# Minibinder design against FAM136A

The target is protein FAM136A from Parachela, possibly a single domain of it.

Target sequence: MEAAQKKVEDAVNGMLNEIDTSHLRNLQAQSFKCCASCCDDTKKTMEDRQRCIGSCMETVAKAQDVLGHELNDFQGRIERCIMSCQDEMKDKVTDKSLSKKVTAHYEECVIQCADTNIRALSGVTKRVQTQLSKIVK

Starting binder sequence: MLSESQLYFLLSLERNRRRVERYGSREARAEAARMSRELEEALEANNPDEFLRLYVKYILFVIFQPPPPP

This is the structural model for those sequences.
Amino acid sequence: MEAAQKKVEDAVNGMLNEIDTSHLRNLQAQSFKCCASCCDDTKKTMEDRQRCIGSCMETVAKAQDVLGHELNDFQGRIERCIMSCQDEMKDKVTDKSLSKKVTAHYEECVIQCADTNIRALSGVTKRVQTQLSKIVK
Amino acid sequence: MLSESQLYFLLSLERNRRRVERYGSREARAEAARMSRELEEALEANNPDEFLRLYVKYILFVIFQPPPPP
């Protein structure tokens, strides 16, 4: 159980690191340069400068929204998979007790949920990178 | 300001926090509380990359908790 959790966690963090390297870091750098230009314009009032800065940060916000949406979808898929394992275990419970065989089957089911959803992460990564490339344009 | 995805993350966190508080062990509740404080700190520091890493860790922790007793 803990090994499956860590495996999924490591895989998702790997995806985040790849997207950061390919897109997020550069988007953030571009946003900061944009913000610096807002500050350099001595003709802007304090309010105009803040509005300018807000506009500069829209691209990073959109990138975070893309990534957040995909993470929510991934969370939902793996959660539903694990809940199906729980339902299967409930169907196999006999006389108010859990056998070691039923418990081991449940654990194998959860491991399979983790492995299946980890394999899907390569496709998720590519989809996010494609969407982020469109935002830059 | 919170993005649309950050709002969905916060709603998901609240649902998961309630589950851990209702059905979790004392150790699980303590760990969830610690993770929640780290998430709040990342938001206050305007550190979205750290927030996402902590969010992933938190939701997987909750999802992989043992099922409630029958």

The structures and binding effects described here are a prediction model's presumably reasonable guesses, and none has been measured.

## 1. S3T

Binder Ser3, in the N-terminal loop, hydrogen bonds to target Asp65. With threonine there, predicted binding is unchanged. Thr3 makes no consistent contact with the target, so the original bond seems dispensable.

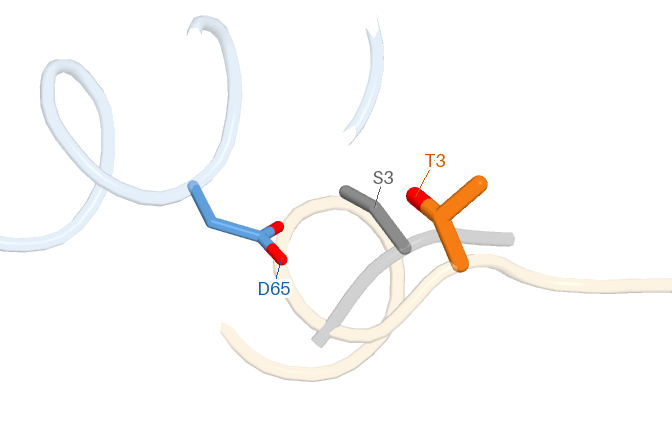
S3T beside target Asp65, with the old side chain in gray, the new one in orange and target residues in blue. In every panel, a dashed line is a polar contact in that particular model; the description keeps to bonds found in a majority of the models.

## 2. F64L

Phe64, on the binder's third helix, sits among target Ala4, Gln5, Val8, Ile78, Ile82 and Val110. The leucine candidate underperforms in silico. The model cannot place it reliably, so its contacts are unknown, but leucine may be too small for this largely hydrophobic pocket.

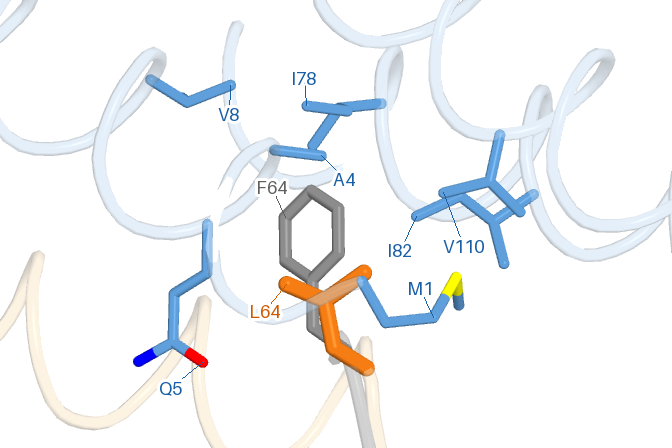
F64L with target Met1, Ala4, Gln5, Val8, Ile78, Ile82 and Val110.

## 3. K57R

Binder Lys57, also on helix 3, lies against target Glu9. Arginine leaves predicted binding where it was. Arg57 adds a salt bridge to Glu9, and binder Ser5 now touches target Gln64. The cost of shedding water may offset the charge pairing.

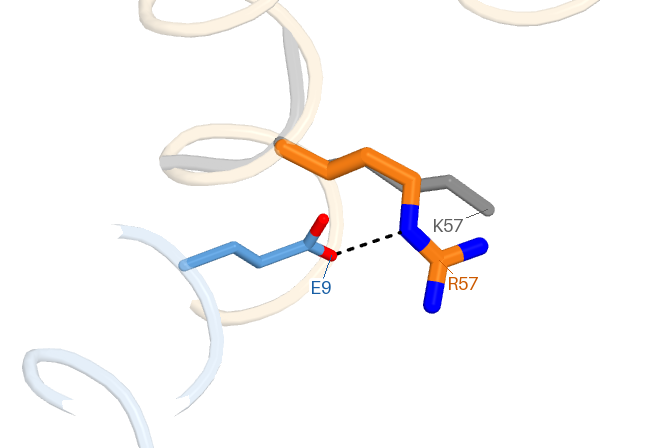
K57R next to target Glu9.

## 4. I63T

Near the end of helix 3, binder Ile63 rests against target Glu79. Predicted binding is greatly improved by threonine, and this candidate becomes the current lead.

Thr63 hydrogen bonds to target Gln75 and touches both Ile78 and Glu79, while binder Tyr55 gives up its own bond to Gln75. Helix 1 gains too: Tyr8 meets target Gly68 and bonds to its backbone, and Arg15 bonds to target Asn72. Threonine probably suits this mixed surface because it offers a hydroxyl for the amide and a methyl for the hydrophobic neighbor.

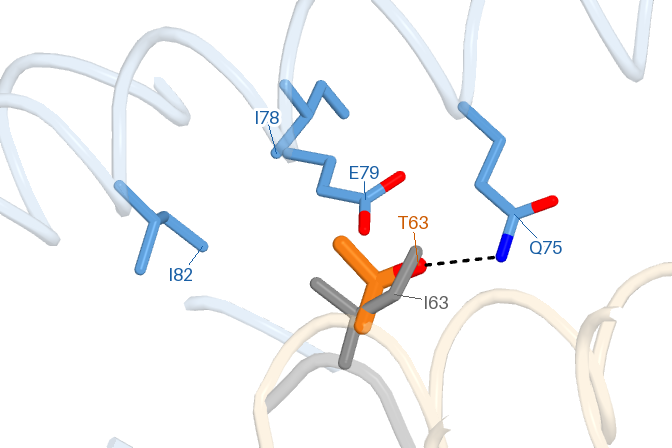
I63T with target Gln75, Ile78, Glu79 and Ile82.

## 5. Y8F

On helix 1, binder Tyr8 touches target Gly68, His69 and Asn72 and hydrogen bonds to the Gly68 backbone. Removing its hydroxyl makes no difference in silico. Phe8 covers the same residues, and binder Arg15 gains a bond to target Gln75. The hydroxyl appears optional.

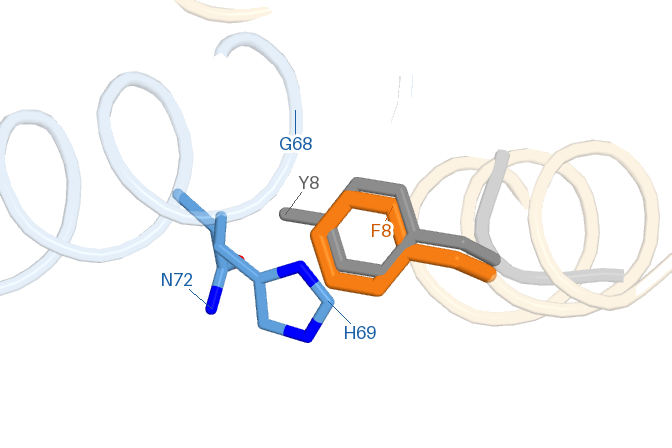
Y8F against target Gly68, His69 and Asn72.

## 6. S5P + R19K

Binder Ser5, in the N-terminal loop, hydrogen bonds to the backbone of target Ala61 and, through both side chain and backbone, to Asp65. Arg19 on helix 1 lies against target Glu79 in a salt bridge. The candidate outperforms the current lead in silico and replaces it, so both changes carry forward.

Pro5 rests on Ala61 without the serine's bonds, and Lys19 keeps the salt bridge. Binder Tyr8 shifts its hydrogen bond from target Gly68 to His69. Proline may stiffen the approach to helix 1, but neither change is tested alone, so the credit cannot be assigned.

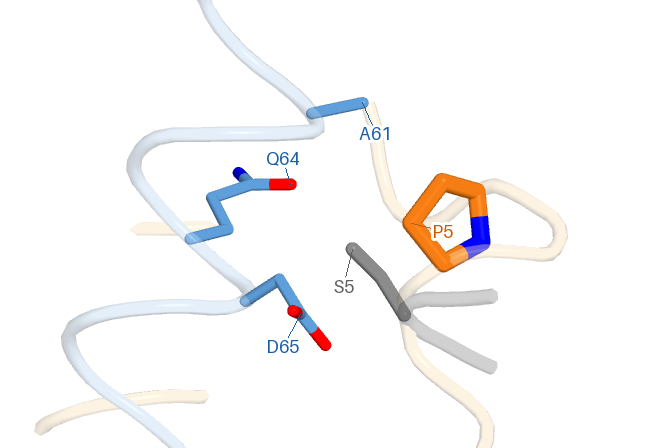
S5P with target Ala61, Gln64 and Asp65.

## 7. Y8F

In the current lead, binder Tyr8 touches and hydrogen bonds to target His69. Predicted binding is again unchanged with phenylalanine. Phe8 lies across target Gly68, His69 and Asn72, and binder Phe9 reaches target Gln64. The hydroxyl seems expendable with either partner.

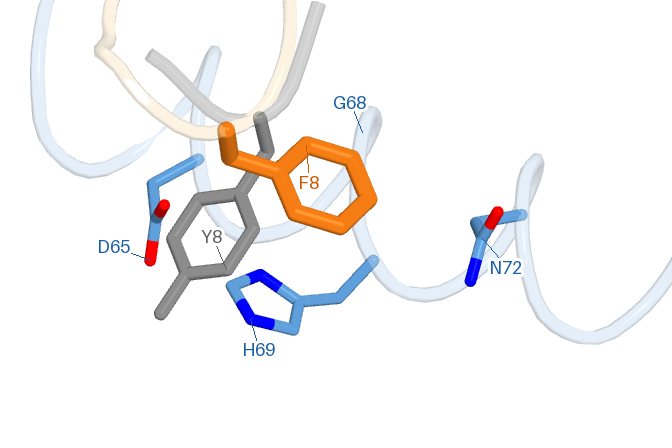
Y8F with target Asp65, Gly68, His69 and Asn72.

## 8. T63I

This change restores isoleucine where binder Thr63 bonds to target Gln75 and touches Ile78 and Glu79. Predicted binding is sharply reduced. Ile63 keeps both neighbors but cannot bond to Gln75. Binder Tyr8 also loses its bond to target His69, and Phe64 its contact with target Ala114. The reversal supports the idea that the hydroxyl helps seat the whole binder.

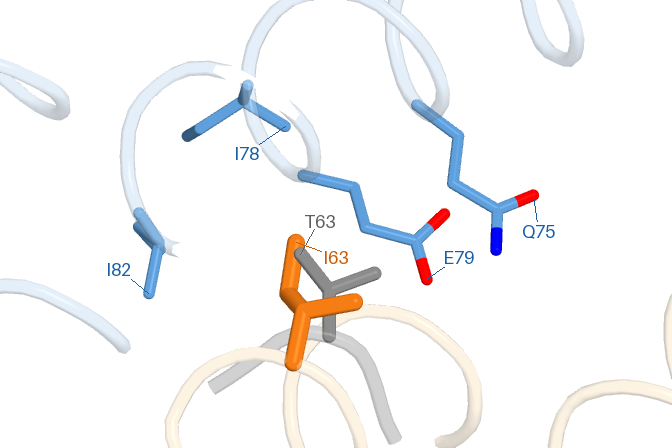
T63I with target Gln75, Ile78, Glu79 and Ile82.

## 9. P48F

Binder Pro48, early in helix 3, only grazes target Gln64. With phenylalanine, predicted binding is improved, and the change joins the current lead. Phe48 makes fuller contact with Gln64, plausibly burying more surface at this end of the interface. Removing proline could also affect the helix itself.

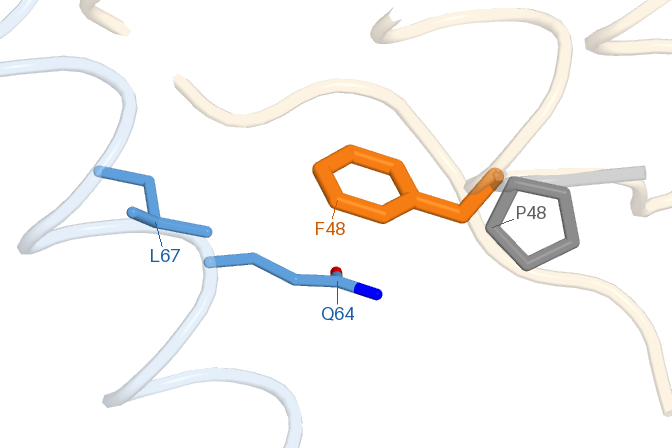
P48F near target Gln64 and Leu67.

## 10. Y55L

Binder Tyr55, on helix 3, leans on target Leu71. Leucine underperforms by a wide margin in silico. Leu55 hardly reaches Leu71, which suggests that hydrophobic character is not enough without the ring's length and breadth.

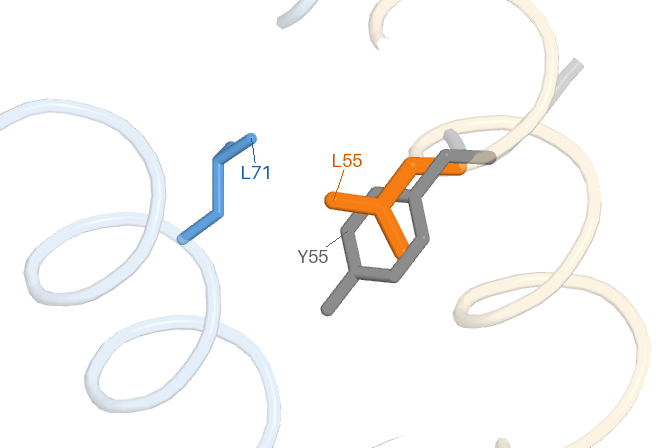
Y55L beside target Leu71.

## 11. Y8L + F48S

Binder Tyr8 now covers target Gly68 and His69, while Phe48 contacts target Gln64. Replacing both rings has no net effect on predicted binding.

Leu8 keeps the tyrosine's contacts, whereas Ser48 only brushes Gln64. Target Asn72 trades its bond with binder Arg15 for bonds with binder Ser12 and Tyr55. These might compensate, or the earlier gain at position 48 may owe something to losing proline. The paired changes leave this open.

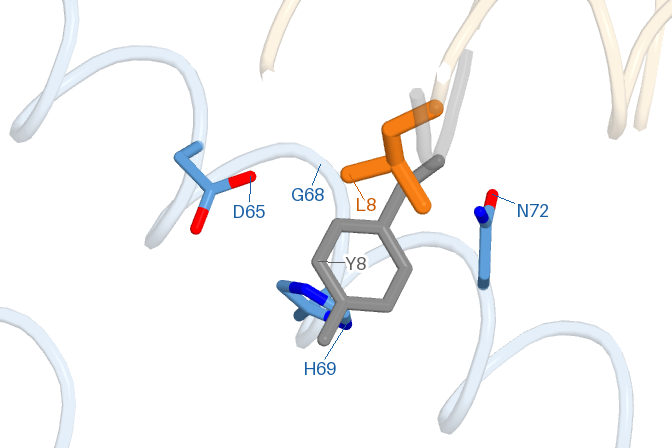
Y8L with target Asp65, Gly68, His69 and Asn72.

## 12. P67H

In the binder's C-terminal tail, Pro67 touches target Gln86 and Tyr106. The histidine candidate ties with the current lead in silico. His67 retains only Gln86, so the Tyr106 contact probably contributes little.

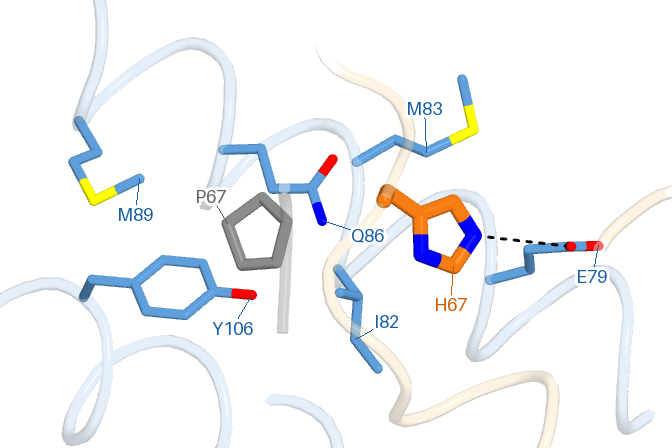
P67H with target Glu79, Ile82, Met83, Gln86, Met89 and Tyr106.

## 13. L52I

Binder Leu52, on helix 3, meets target Leu16. Predicted binding holds steady with isoleucine. Ile52 touches target Leu71 as well as Leu16, and binder Phe48 reaches target Leu67. Either isomer seems adequate for this hydrophobic patch.

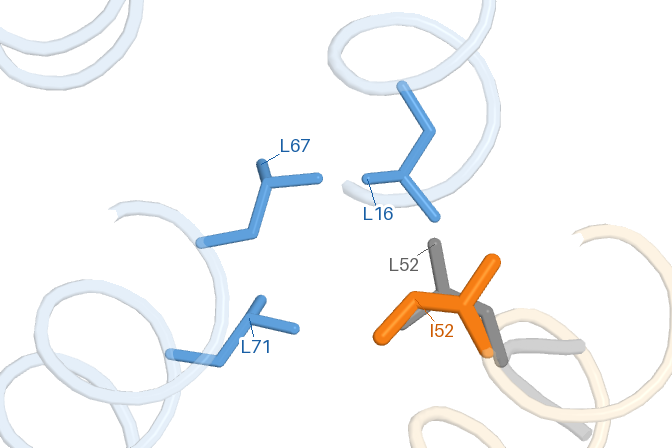
L52I among target Leu16, Leu67 and Leu71.

## 14. L60Y

Further along helix 3, binder Leu60 lies against target Val8 and Glu9. Tyrosine neither improves nor reduces predicted binding. Tyr60 extends to target Val12 and Gln75, and binder Val56 picks up Glu9. However, binder Lys57 loses Glu9 and Thr63 loses target Ile78, so gains and losses may cancel.

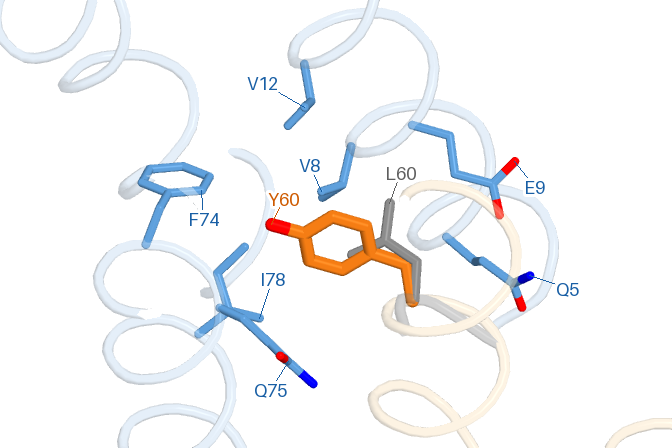
L60Y with target Gln5, Val8, Glu9, Val12, Phe74, Gln75 and Ile78.

## 15. F9T

Binder Phe9, on helix 1, lies over target Gly68. Threonine greatly reduces predicted binding. Thr9 has no lasting target contact, although binder Ser12 gains a bond to target Asn72 and Phe48 touches target Leu67. Glycine leaves a flat, exposed patch of helix that a ring can cover and a short side chain probably cannot reach.

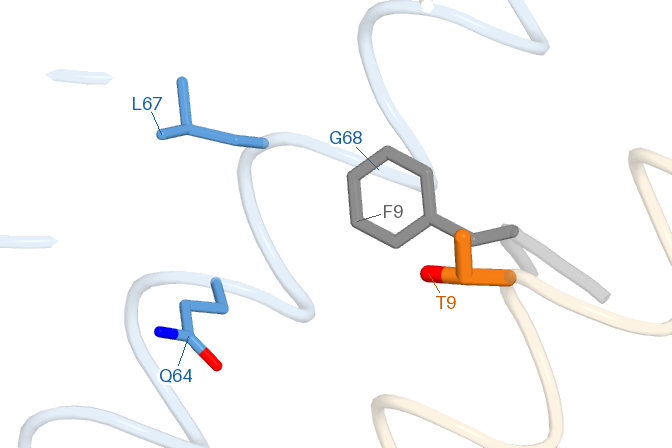
F9T near target Gln64, Leu67 and Gly68.

## 16. K57E

This change reverses the charge of binder Lys57, which sits against target Glu9. Predicted binding is unchanged. Glu57 still touches Glu9 despite their like charges. Together with K57R, this suggests that charge matters little here.

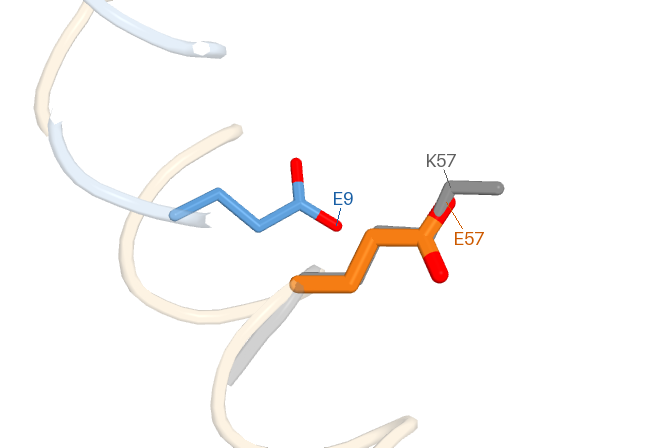
K57E next to target Glu9.

## 17. F9Y

Here the ring of binder Phe9, over target Gly68, gains a hydroxyl. The candidate matches the current lead in silico. Tyr9 touches target Gln64 and Gly68 and hydrogen bonds to their backbones. Given the threonine result, the ring is likely what counts.

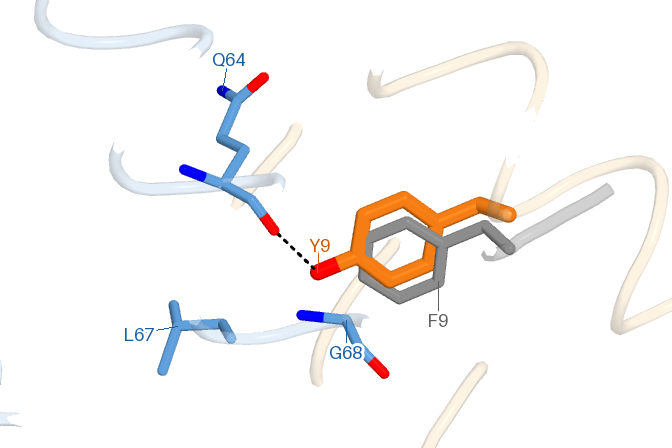
F9Y near target Gln64, Leu67 and Gly68.

## 18. I59T + L60M

On helix 3, binder Ile59 contacts target Gln75, and Leu60 contacts target Val8 and Glu9. Together the changes leave predicted binding level. Thr59 stays against Gln75 and adds a backbone hydrogen bond to it. Met60 keeps the leucine's contacts and also reaches Gln75, while binder Lys57 loses Glu9. The added contacts apparently bring no net benefit.

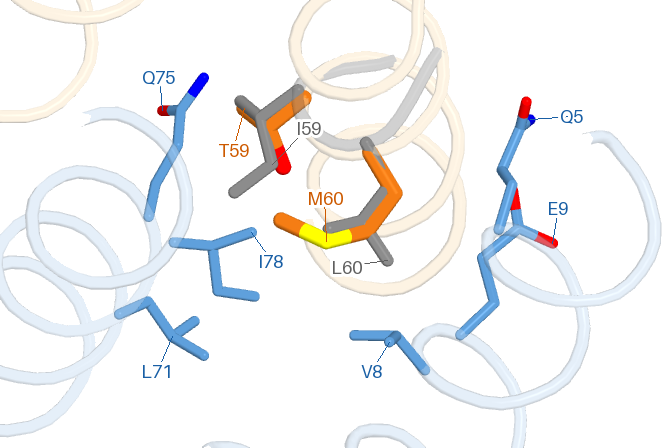
I59T + L60M with target Gln5, Val8, Glu9, Leu71, Gln75 and Ile78.

## Final design

The best design is candidate 9, which carries S5P + R19K + P48F + I63T. It far outperforms the starting binder in silico, and its interface is modelled with confidence.

Final binder sequence: MLSEPQLYFLLSLERNRRKVERYGSREARAEAARMSRELEEALEANNFDEFLRLYVKYILFVTFQPPPPP

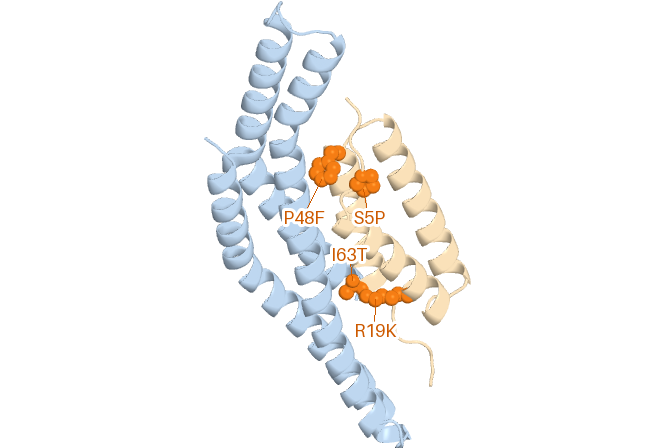
The final complex, with the target in pale blue, the binder in pale orange and side chains that differ from the start as orange spheres.

## What the target wants

The predictions favor large aromatic side chains at three binder positions: Phe64 in the pocket around target Val8, Ile78, Ile82 and Val110, Tyr55 against target Leu71, and phenylalanine or tyrosine at position 9 over target Gly68. They also strongly favor Thr63, whose hydroxyl pairs with target Gln75. Phe48 against target Gln64 outperforms proline in silico, though the ring may not be essential. Pro5 and Lys19, the latter paired with target Glu79, are supported only in combination.

Binder positions 3, 8, 52, 57, 59, 60 and 67 tolerate the changes tried, and extra hydrogen bonds or a salt bridge at these sites bring no predicted gain. The changes to avoid, according to the predictions, are smaller non-aromatic side chains at 9, 55 and 64, and loss of the hydroxyl at 63.